# Design review: a helical minibinder for an SCP2 sterol-binding domain

This site asks a binder to cover hydrophobic side chains while accommodating the charged ones around them. Leucine, isoleucine, methionine and phenylalanine lie among acidic and basic residues, so a side chain that suits one patch may be poorly matched a helical turn away. The target is an SCP2 sterol-binding domain-containing protein from an Actinomycetes bacterium. All structures and binding effects described here are computed, and none is measured.

Target sequence: MAEINLDDIPEEQIAEALKGATDEQVLEGFRAVGVKESLDRTFHTMQKHFLPEKAEGVVAEVQWVVTDQGEEFPYLASIADGKCTITSGKGASPRVSLTMDLVTFVRLIMGQAQGPQLFMTGKLKVAGDLMFAQRVSGFFAAA

Starting binder, 63 residues: SFFSELADFFYLAFQIAAIRRQPSLSPEEKEGLIRRVRRMMRRRRRRRERREEEEEEEEEEEQ

Predicted complex (target, then binder):
């Protein structure tokens, strides 16, 4: 019974097994749940892992735009007063915008790809305050 | 941790995709299996949340 096996497996072991997933498996999985539902859950988890001590005095909006099959999925991270709230949608004037496709986003949050490398290879597009963008990853607990 | 919490979700996503690819299952059977996988993942999440609460209580209340 597959359910019994999953119940017994530590989360770290599941995480290690997922590192072997191909790009196609990642896309198929996210699309099978629904890209919007998958991203809603992912960004909710990101908000939960916000580190207030790393963003002291920060008042800024970070625009995330994840793309899949030509469709954009925007999420706005609003940071102020030691709090971060991430909501679906576009802000009027974000300090920085981070755009990438779905596979790139998943690899970034899995820790299998790093922001600077993705930026240098064109997989992560940054608009706005590039210096501030370099700080963004530090506002959230790493995997 | 952040990734550990997401790993369960990613696994759920992969299991749903695998169930949908099964040619020998009827749509009704697929739907039932998907519900079972979602239920199991909710149980794992609740267990994780209880562990985290117990650890916080121990840090605050244990001597």
């Amino acid at each position: 019974m597959a359910e019994i096996n999953l119940d017994d497996i530590p989360e770290e072991q599941i995480a290690e097994a997922l590192k072997g997933a191909t790009d196609e498996q990642v896309l198929e999985g996210f699309r099978a749940v629904g890209v919007k539902e998958s991203l809603d859950r992912t960004f909710h988890t990101m908000q939960k892992h916000f580190l207030p001590e790393k963003a002291e005095g920060v008042v800024a909006e970070v625009q995330w735009v994840v793309t899949d099959q030509g469709e954009e999925f925007p999420y706005l991270a609003s940071i102020a007063d030691g709090k971060c709230t991430i909501t679906s949608g576009k802000g009027a004037s974000p300090r920085v915008s981070l755009t990438m496709d779905l596979v790139t986003f998943v690899r970034l949050i899995m820790g299998q790809a790093q922001g600077p490398q993705l930026f240098m290879t064109g997989k992560l597009k940054v608009a706005g305050d590039l210096m501030f963008a370099q700080r963004v990853s530090g506002f959230f607990a790493a995997a | 941790s952040f990734f550990s919490e997401l790993a369960d979700f990613f696994y759920l996503a992969f299991q749903i995709a695998a169930i949908r690819r099964q040619p020998s299952l009827s749509p009704e059977e697929k739907e039932g299996l998907i519900r079972r996988v979602r239920r199991m993942m909710r149980r794992r999440r609740r267990r994780r949340e209880r562990r985290e609460e117990e650890e916080e209580e121990e840090e605050e209340e244990e001597q």

The binder's first helix lays aromatic and aliphatic side chains across the target's helices, while its arginine-rich second helix reaches the acidic stretch near the target's N-terminus. Each candidate is made from the best design so far, called the incumbent, and compared with it.

## Tyr11 to Lys and Ala13 to Ile

With Tyr11 to Lys and Ala13 to Ile in place, predicted binding falls. In the starting design, binder Tyr11 rests against target Leu6 and Ile14, and binder Ala13 against target Gly29. The candidate cannot be placed reliably on the target. Putting a charge on a hydrophobic patch could be responsible, as could crowding by the branched isoleucine. Neither mutation is kept.

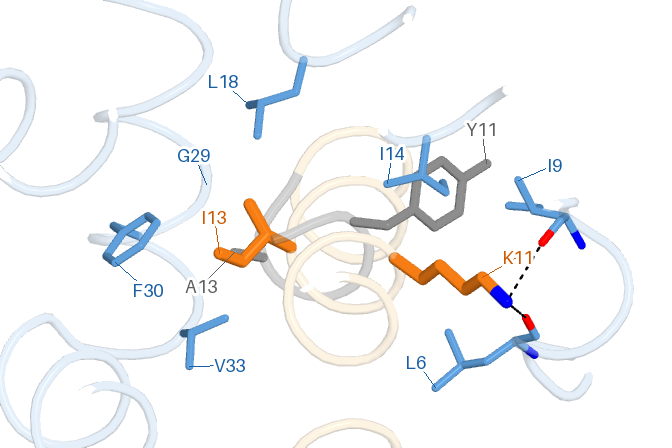
Tyr11 to Lys and Ala13 to Ile near target Leu6, Ile14 and Gly29, with old side chains gray, new ones orange and target residues blue. Each close-up shows one of several predicted models, with close polar atoms joined by dashes; the discussion ignores those that don't recur across predictions.

## Phe9 to Asn

Binding under Phe9 to Asn is predicted to be preserved. The phenylalanine touches target Phe30, Val33, Ser38 and Arg41, whereas the small, polar asparagine reaches only Arg41. Nearby, binder Phe10 trades target Val106 and Met110 for Ala21 and Val26, a rearrangement that may offset the loss. The incumbent stands.

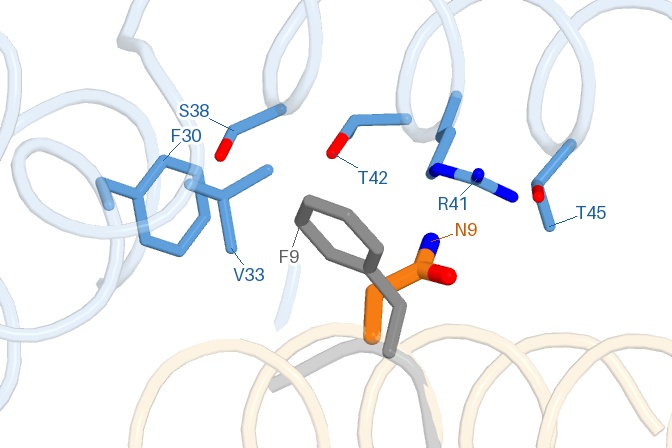
Phe9 to Asn beside target Phe30, Val33, Ser38 and Arg41.

## Leu6 to Ile

The predicted effect of Leu6 to Ile leaves target engagement comparable to the incumbent's. Isoleucine keeps the leucine's contacts with target Thr42 and Ile109 and adds Thr45. This spot apparently accepts either branching pattern, and the binder retains leucine.

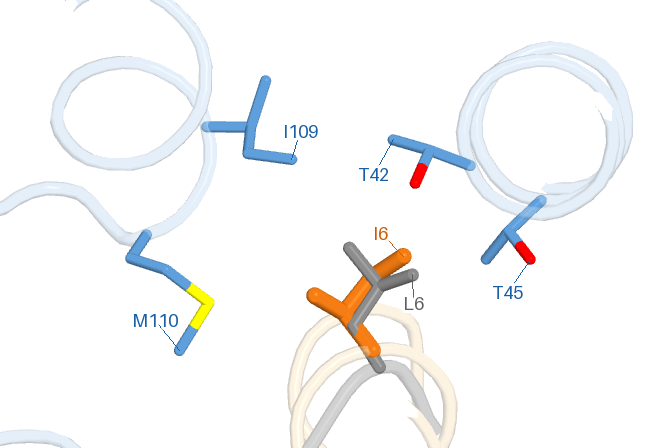
Leu6 to Ile beside target Thr42, Thr45 and Ile109.

## Arg20 to Lys and Leu33 to Arg

With Arg20 to Lys and Leu33 to Arg in place, the target is predicted to be engaged better than by the incumbent. Like the arginine before it, binder Lys20 lies against target Ala32 and hydrogen bonds to its backbone. Binder position 33 has no persistent target contact with either side chain. Elsewhere, binder Arg44 gains a hydrogen bond to the backbone of target Asp7. The gain cannot be assigned to either mutation, and both are carried forward.

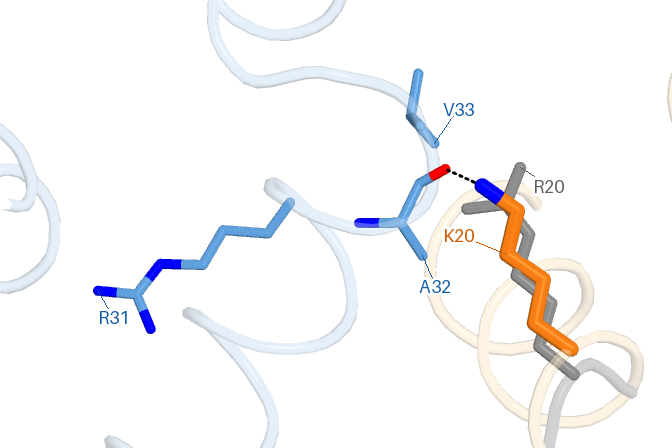
Arg20 to Lys beside target Arg31, Ala32 and Val33.

## Asp8 to His

With Asp8 to His in place, modelled binding falls. Binder Asp8 sits close to the like charge of target Glu11, so removing the acid might seem helpful, yet the histidine variant yields no dependable complex. The contacts do not explain why. Aspartate stays.

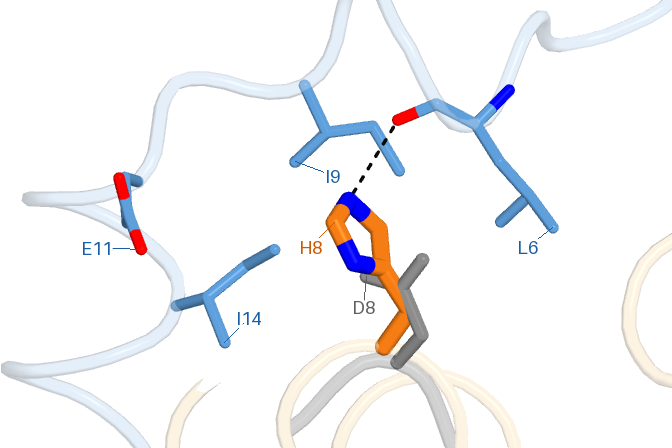
Asp8 to His near target Leu6, Ile9, Glu11 and Ile14.

## Asp8 to Trp and Phe9 to Met

Predicted binding under Asp8 to Trp and Phe9 to Met is impaired. A bulky ring replaces the acid near target Glu11, and a flexible chain replaces the ring against target Phe30, Val33, Ser38 and Arg41. The binder's placement becomes uncertain. Since position 9 tolerates asparagine and position 8 does poorly with histidine, suspicion falls on the tryptophan, though this candidate cannot isolate it. Both are dropped.

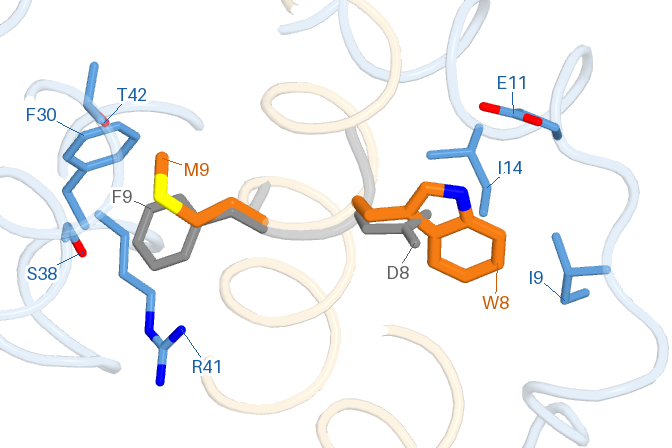
Asp8 to Trp and Phe9 to Met near target Glu11, Ile14, Phe30 and Arg41.

## Ala7 to Glu

The computed effect of Ala7 to Glu is improved target engagement. Alanine touches target Ile14 and Ala15; glutamate keeps Ala15 and extends to Leu18 and Met110. It forms no salt bridge, so its methylene groups may be supplying useful reach across this nonpolar surface. Binder Arg36 also gains a salt bridge with target Glu3, while binder Phe3 loses target Ala15 and Ala143. This candidate becomes the incumbent.

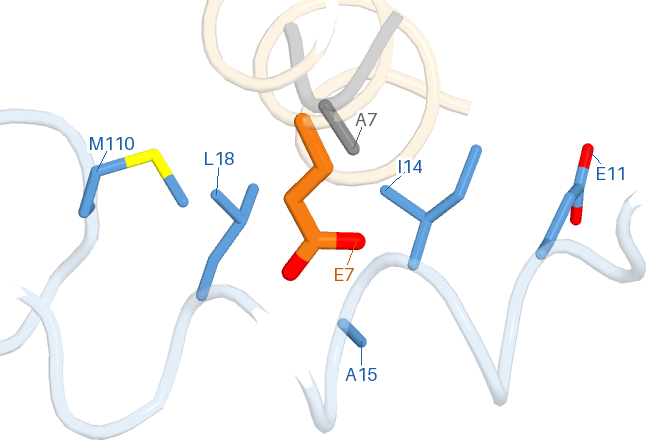
Ala7 to Glu beside target Ile14, Ala15, Leu18 and Met110.

## Met40 to Gln

With Met40 to Gln in place, the target is predicted to be bound better than by the incumbent. Methionine lies against target Leu6 and Asp7. Glutamine, similar in length, stays against Leu6 and adds a hydrogen bond to its backbone. An amide can satisfy an available backbone group far better than a thioether can, which plausibly accounts for the gain. Gln40 is kept.

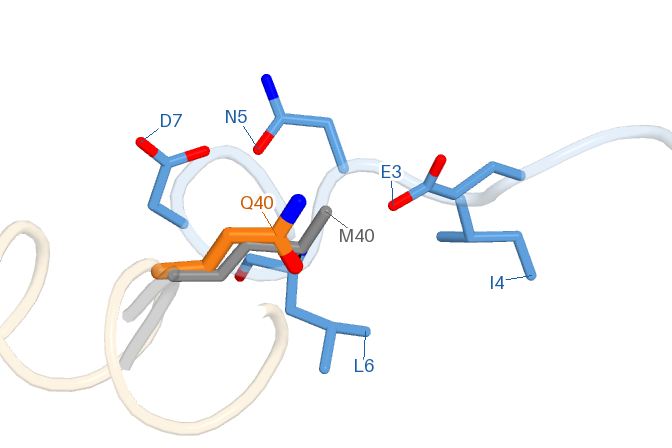
Met40 to Gln beside target Asn5, Leu6 and Asp7.

## Leu6 to Glu

With Leu6 to Glu in place, predicted binding stays level. In the incumbent, binder Leu6 touches target Thr42, Thr45, Ile109 and Met110. Glutamate keeps Thr42 and Ile109 and hydrogen bonds to Thr42. That polar interaction may compensate for the reduced hydrophobic contact. Leucine remains.

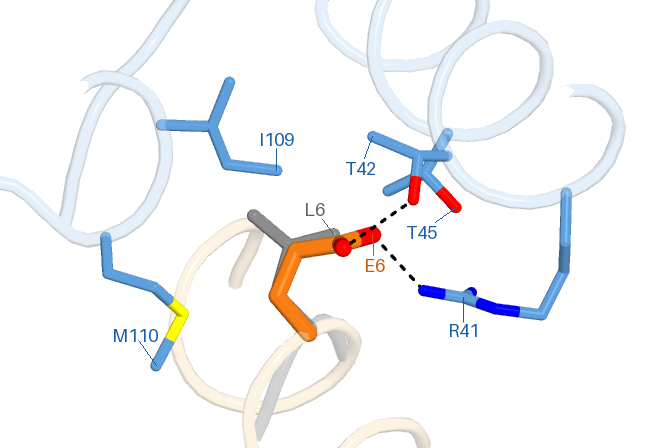
Leu6 to Glu beside target Thr42, Thr45, Ile109 and Met110.

## Glu5 to Leu and Arg33 to Lys

Binding under Glu5 to Leu and Arg33 to Lys is predicted to be severely impaired. Binder Glu5 lies against target Thr45, forms a salt bridge with Lys48 and hydrogen bonds to His49; binder Arg33 has no lasting target contact. No reliable binding arrangement emerges for the candidate. Leucine can make neither polar interaction, so it is the likelier cause, but it is not tested alone. Neither mutation is retained.

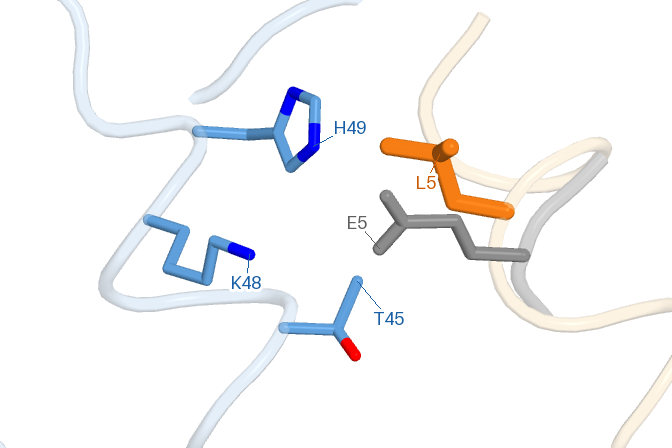
Glu5 to Leu beside target Thr45, Lys48 and His49.

## Gln22 to Asp

The predicted effect of Gln22 to Asp is better target engagement than the incumbent's. This binder loop position makes no sustained target contact before or after, and the only interface change is a lost salt bridge between binder Arg51 and target Glu11. The contacts do not explain the gain, although aspartate may help shape the turn between the helices. Asp22 is carried forward.

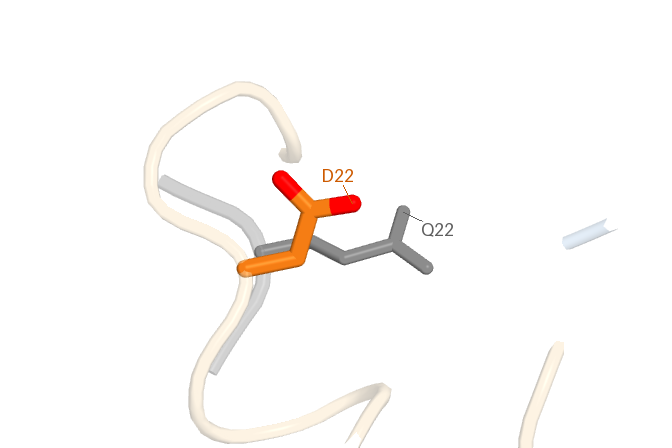
Gln22 to Asp, with no target residue close enough to be drawn.

## Asp8 to Ser

With Asp8 to Ser in place, the target is predicted to be engaged far worse than by the incumbent. Binder Asp8 now only grazes target Ile14, and serine only grazes target Leu6. Elsewhere, binder Ser4 loses its hydrogen bond to target Glu11, and binder Phe2 and Glu5 lose contact with target Ala141 and Lys48, respectively. Small and large replacements alike fare poorly, suggesting that aspartate helps shape or position the helix. It stays.

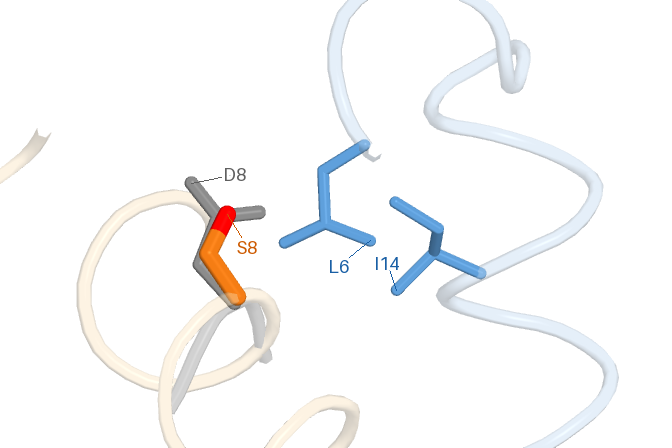
Asp8 to Ser near target Leu6 and Ile14.

## Arg47 to Leu

With Arg47 to Leu in place, computed binding falls. Binder Arg47 forms salt bridges with target Asp7 and Asp8 and hydrogen bonds to the Asp7 backbone. Leucine, shorter and uncharged, makes no stable contact, and binder Gln40 also loses its hydrogen bond to target Leu6. The arginine appears to secure the second helix against this acidic stretch, and it is retained.

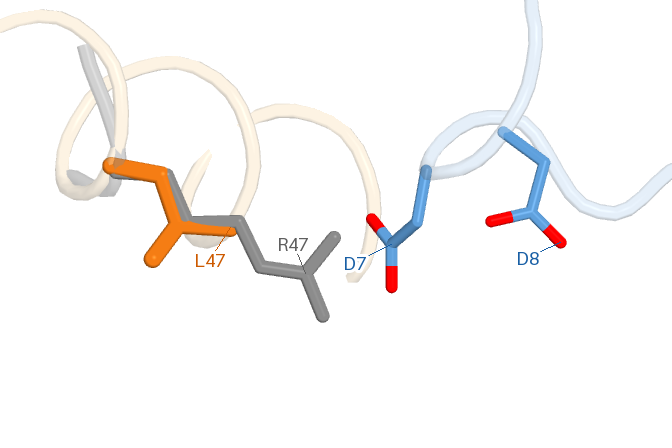
Arg47 to Leu near target Asp7 and Asp8.

## Arg47 to Tyr

Predicted binding under Arg47 to Tyr is greatly impaired. Tyrosine can donate a hydrogen bond, but it replaces none of the arginine's interactions with target Asp7 and Asp8. Binder Val37 also loses contact with target Leu6, and binder Glu5 loses its hydrogen bond to target His49. Together with the leucine result, this points to a need for positive charge with long reach. Arg47 stays.

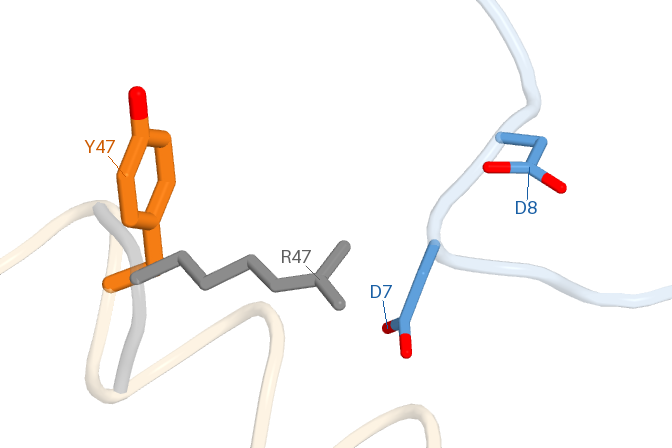
Arg47 to Tyr near target Asp7 and Asp8.

## Leu6 to Ser, Asp8 to Glu and Met41 to Ile

The modelled effect of Leu6 to Ser, Asp8 to Glu and Met41 to Ile is sharply reduced target engagement. Serine only brushes target Thr45 and Ile109, giving up most of the leucine's coverage. Binder Glu8 comes to rest on target Leu6, while binder position 41 leaves that residue and just skims target Arg41. Lost packing and the replacement of Asp8 are both plausible causes, and their shares cannot be separated. All three mutations are discarded.

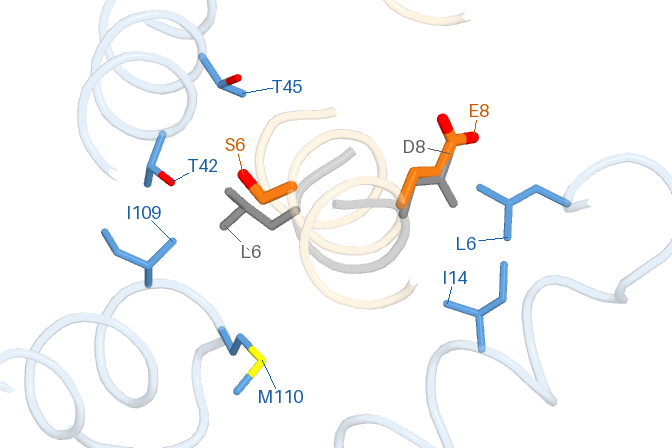
Leu6 to Ser and Asp8 to Glu near target Leu6, Ile14, Thr45 and Ile109.

## Phe2 to Leu

With Phe2 to Leu in place, the target is predicted to be engaged about as well as by the incumbent. Leucine keeps target Thr45, Met46 and His49, trades Ala141 and Ala142 for Phe140, and hydrogen bonds through its backbone to His49. Hydrophobic bulk seems sufficient here without a ring. The incumbent keeps Phe2.

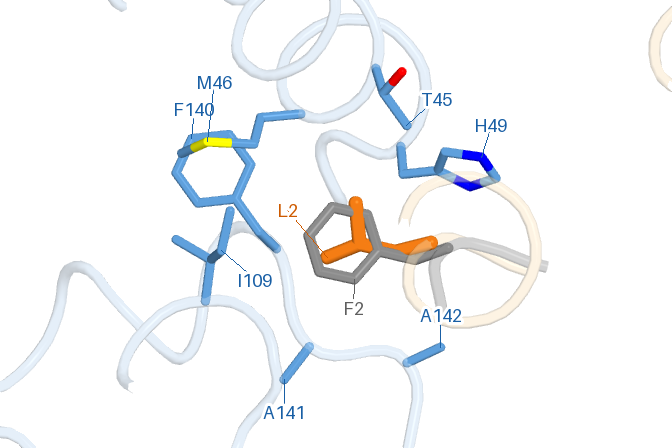
Phe2 to Leu beside target Thr45, Met46, His49 and Phe140.

## Phe9 to Tyr, Ala13 to Phe and Phe14 to Met

With Phe9 to Tyr, Ala13 to Phe and Phe14 to Met in place, predicted binding rises. Where alanine touches only target Gly29, binder Phe13 also covers Phe30, Val33, Ser38 and Arg41, the patch that binder Phe9 occupies in the incumbent. Tyr9 retains only Arg41. Binder Met14 keeps target Ala21 but gives up Leu18 and Gln25. In effect, the ring covering this patch moves one helical turn along, where it may fit better, though no mutation can be credited alone. All three are kept.

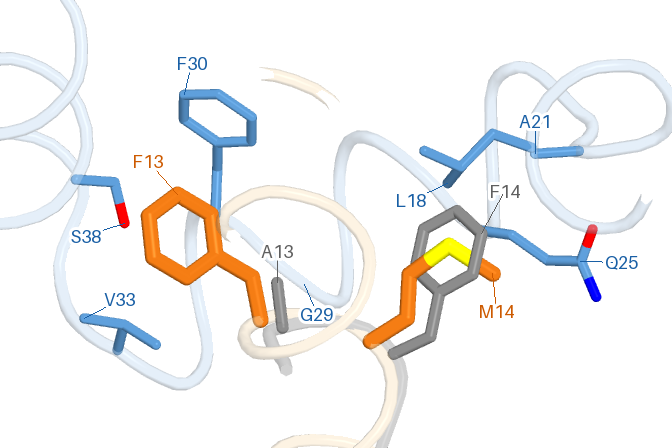
Ala13 to Phe and Phe14 to Met near target Leu18, Ala21, Gly29, Phe30 and Val33.

## The resulting design

This last candidate is the best overall, with a confidently modelled interface and far better predicted binding than the start. It carries Ala7 to Glu, Phe9 to Tyr, Ala13 to Phe, Phe14 to Met, Arg20 to Lys, Gln22 to Asp, Leu33 to Arg and Met40 to Gln.

Final sequence: SFFSELEDYFYLFMQIAAIKRDPSLSPEEKEGRIRRVRRQMRRRRRRRERREEEEEEEEEEEQ

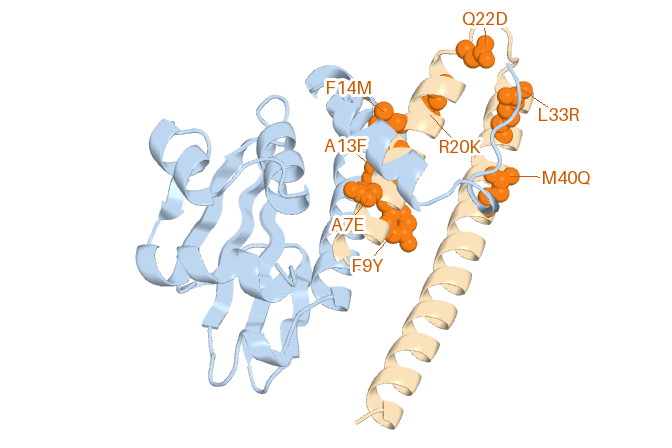
The whole final complex, with the target pale blue, the binder pale orange and side chains that differ from the start shown as orange spheres.

## What this target wants from a binder

The predictions favor a hydrophobic face on the first helix. Binder Phe10 covers target Leu18, Phe30, Val106, Ile109 and Met110; Tyr11 covers target Leu6 and Ile14; and Phe13 lies over target Gly29, Phe30 and Val33. These roles rest on modelled contacts, since none of the three is varied alone. Binder position 2 accepts phenylalanine or leucine, position 6 accepts leucine, isoleucine or glutamate, and position 9 tolerates asparagine. At position 7, glutamate is favored over alanine.

Around that face, the predictions favor matched polar groups: binder Glu5 against target Lys48 and His49, Gln40 against the backbone of target Leu6, and Arg47 against target Asp7 and Asp8. They also favor aspartate at binder positions 8 and 22, for reasons the contacts leave open.

The changes to avoid are an uncharged side chain in place of Arg47 and replacement of the binder's Asp8, however dispensable it looks. Leucine at position 5, serine at 6, lysine at 11 and isoleucine at 13 or 41 also deserve caution, although each is predicted to fare poorly only alongside other mutations.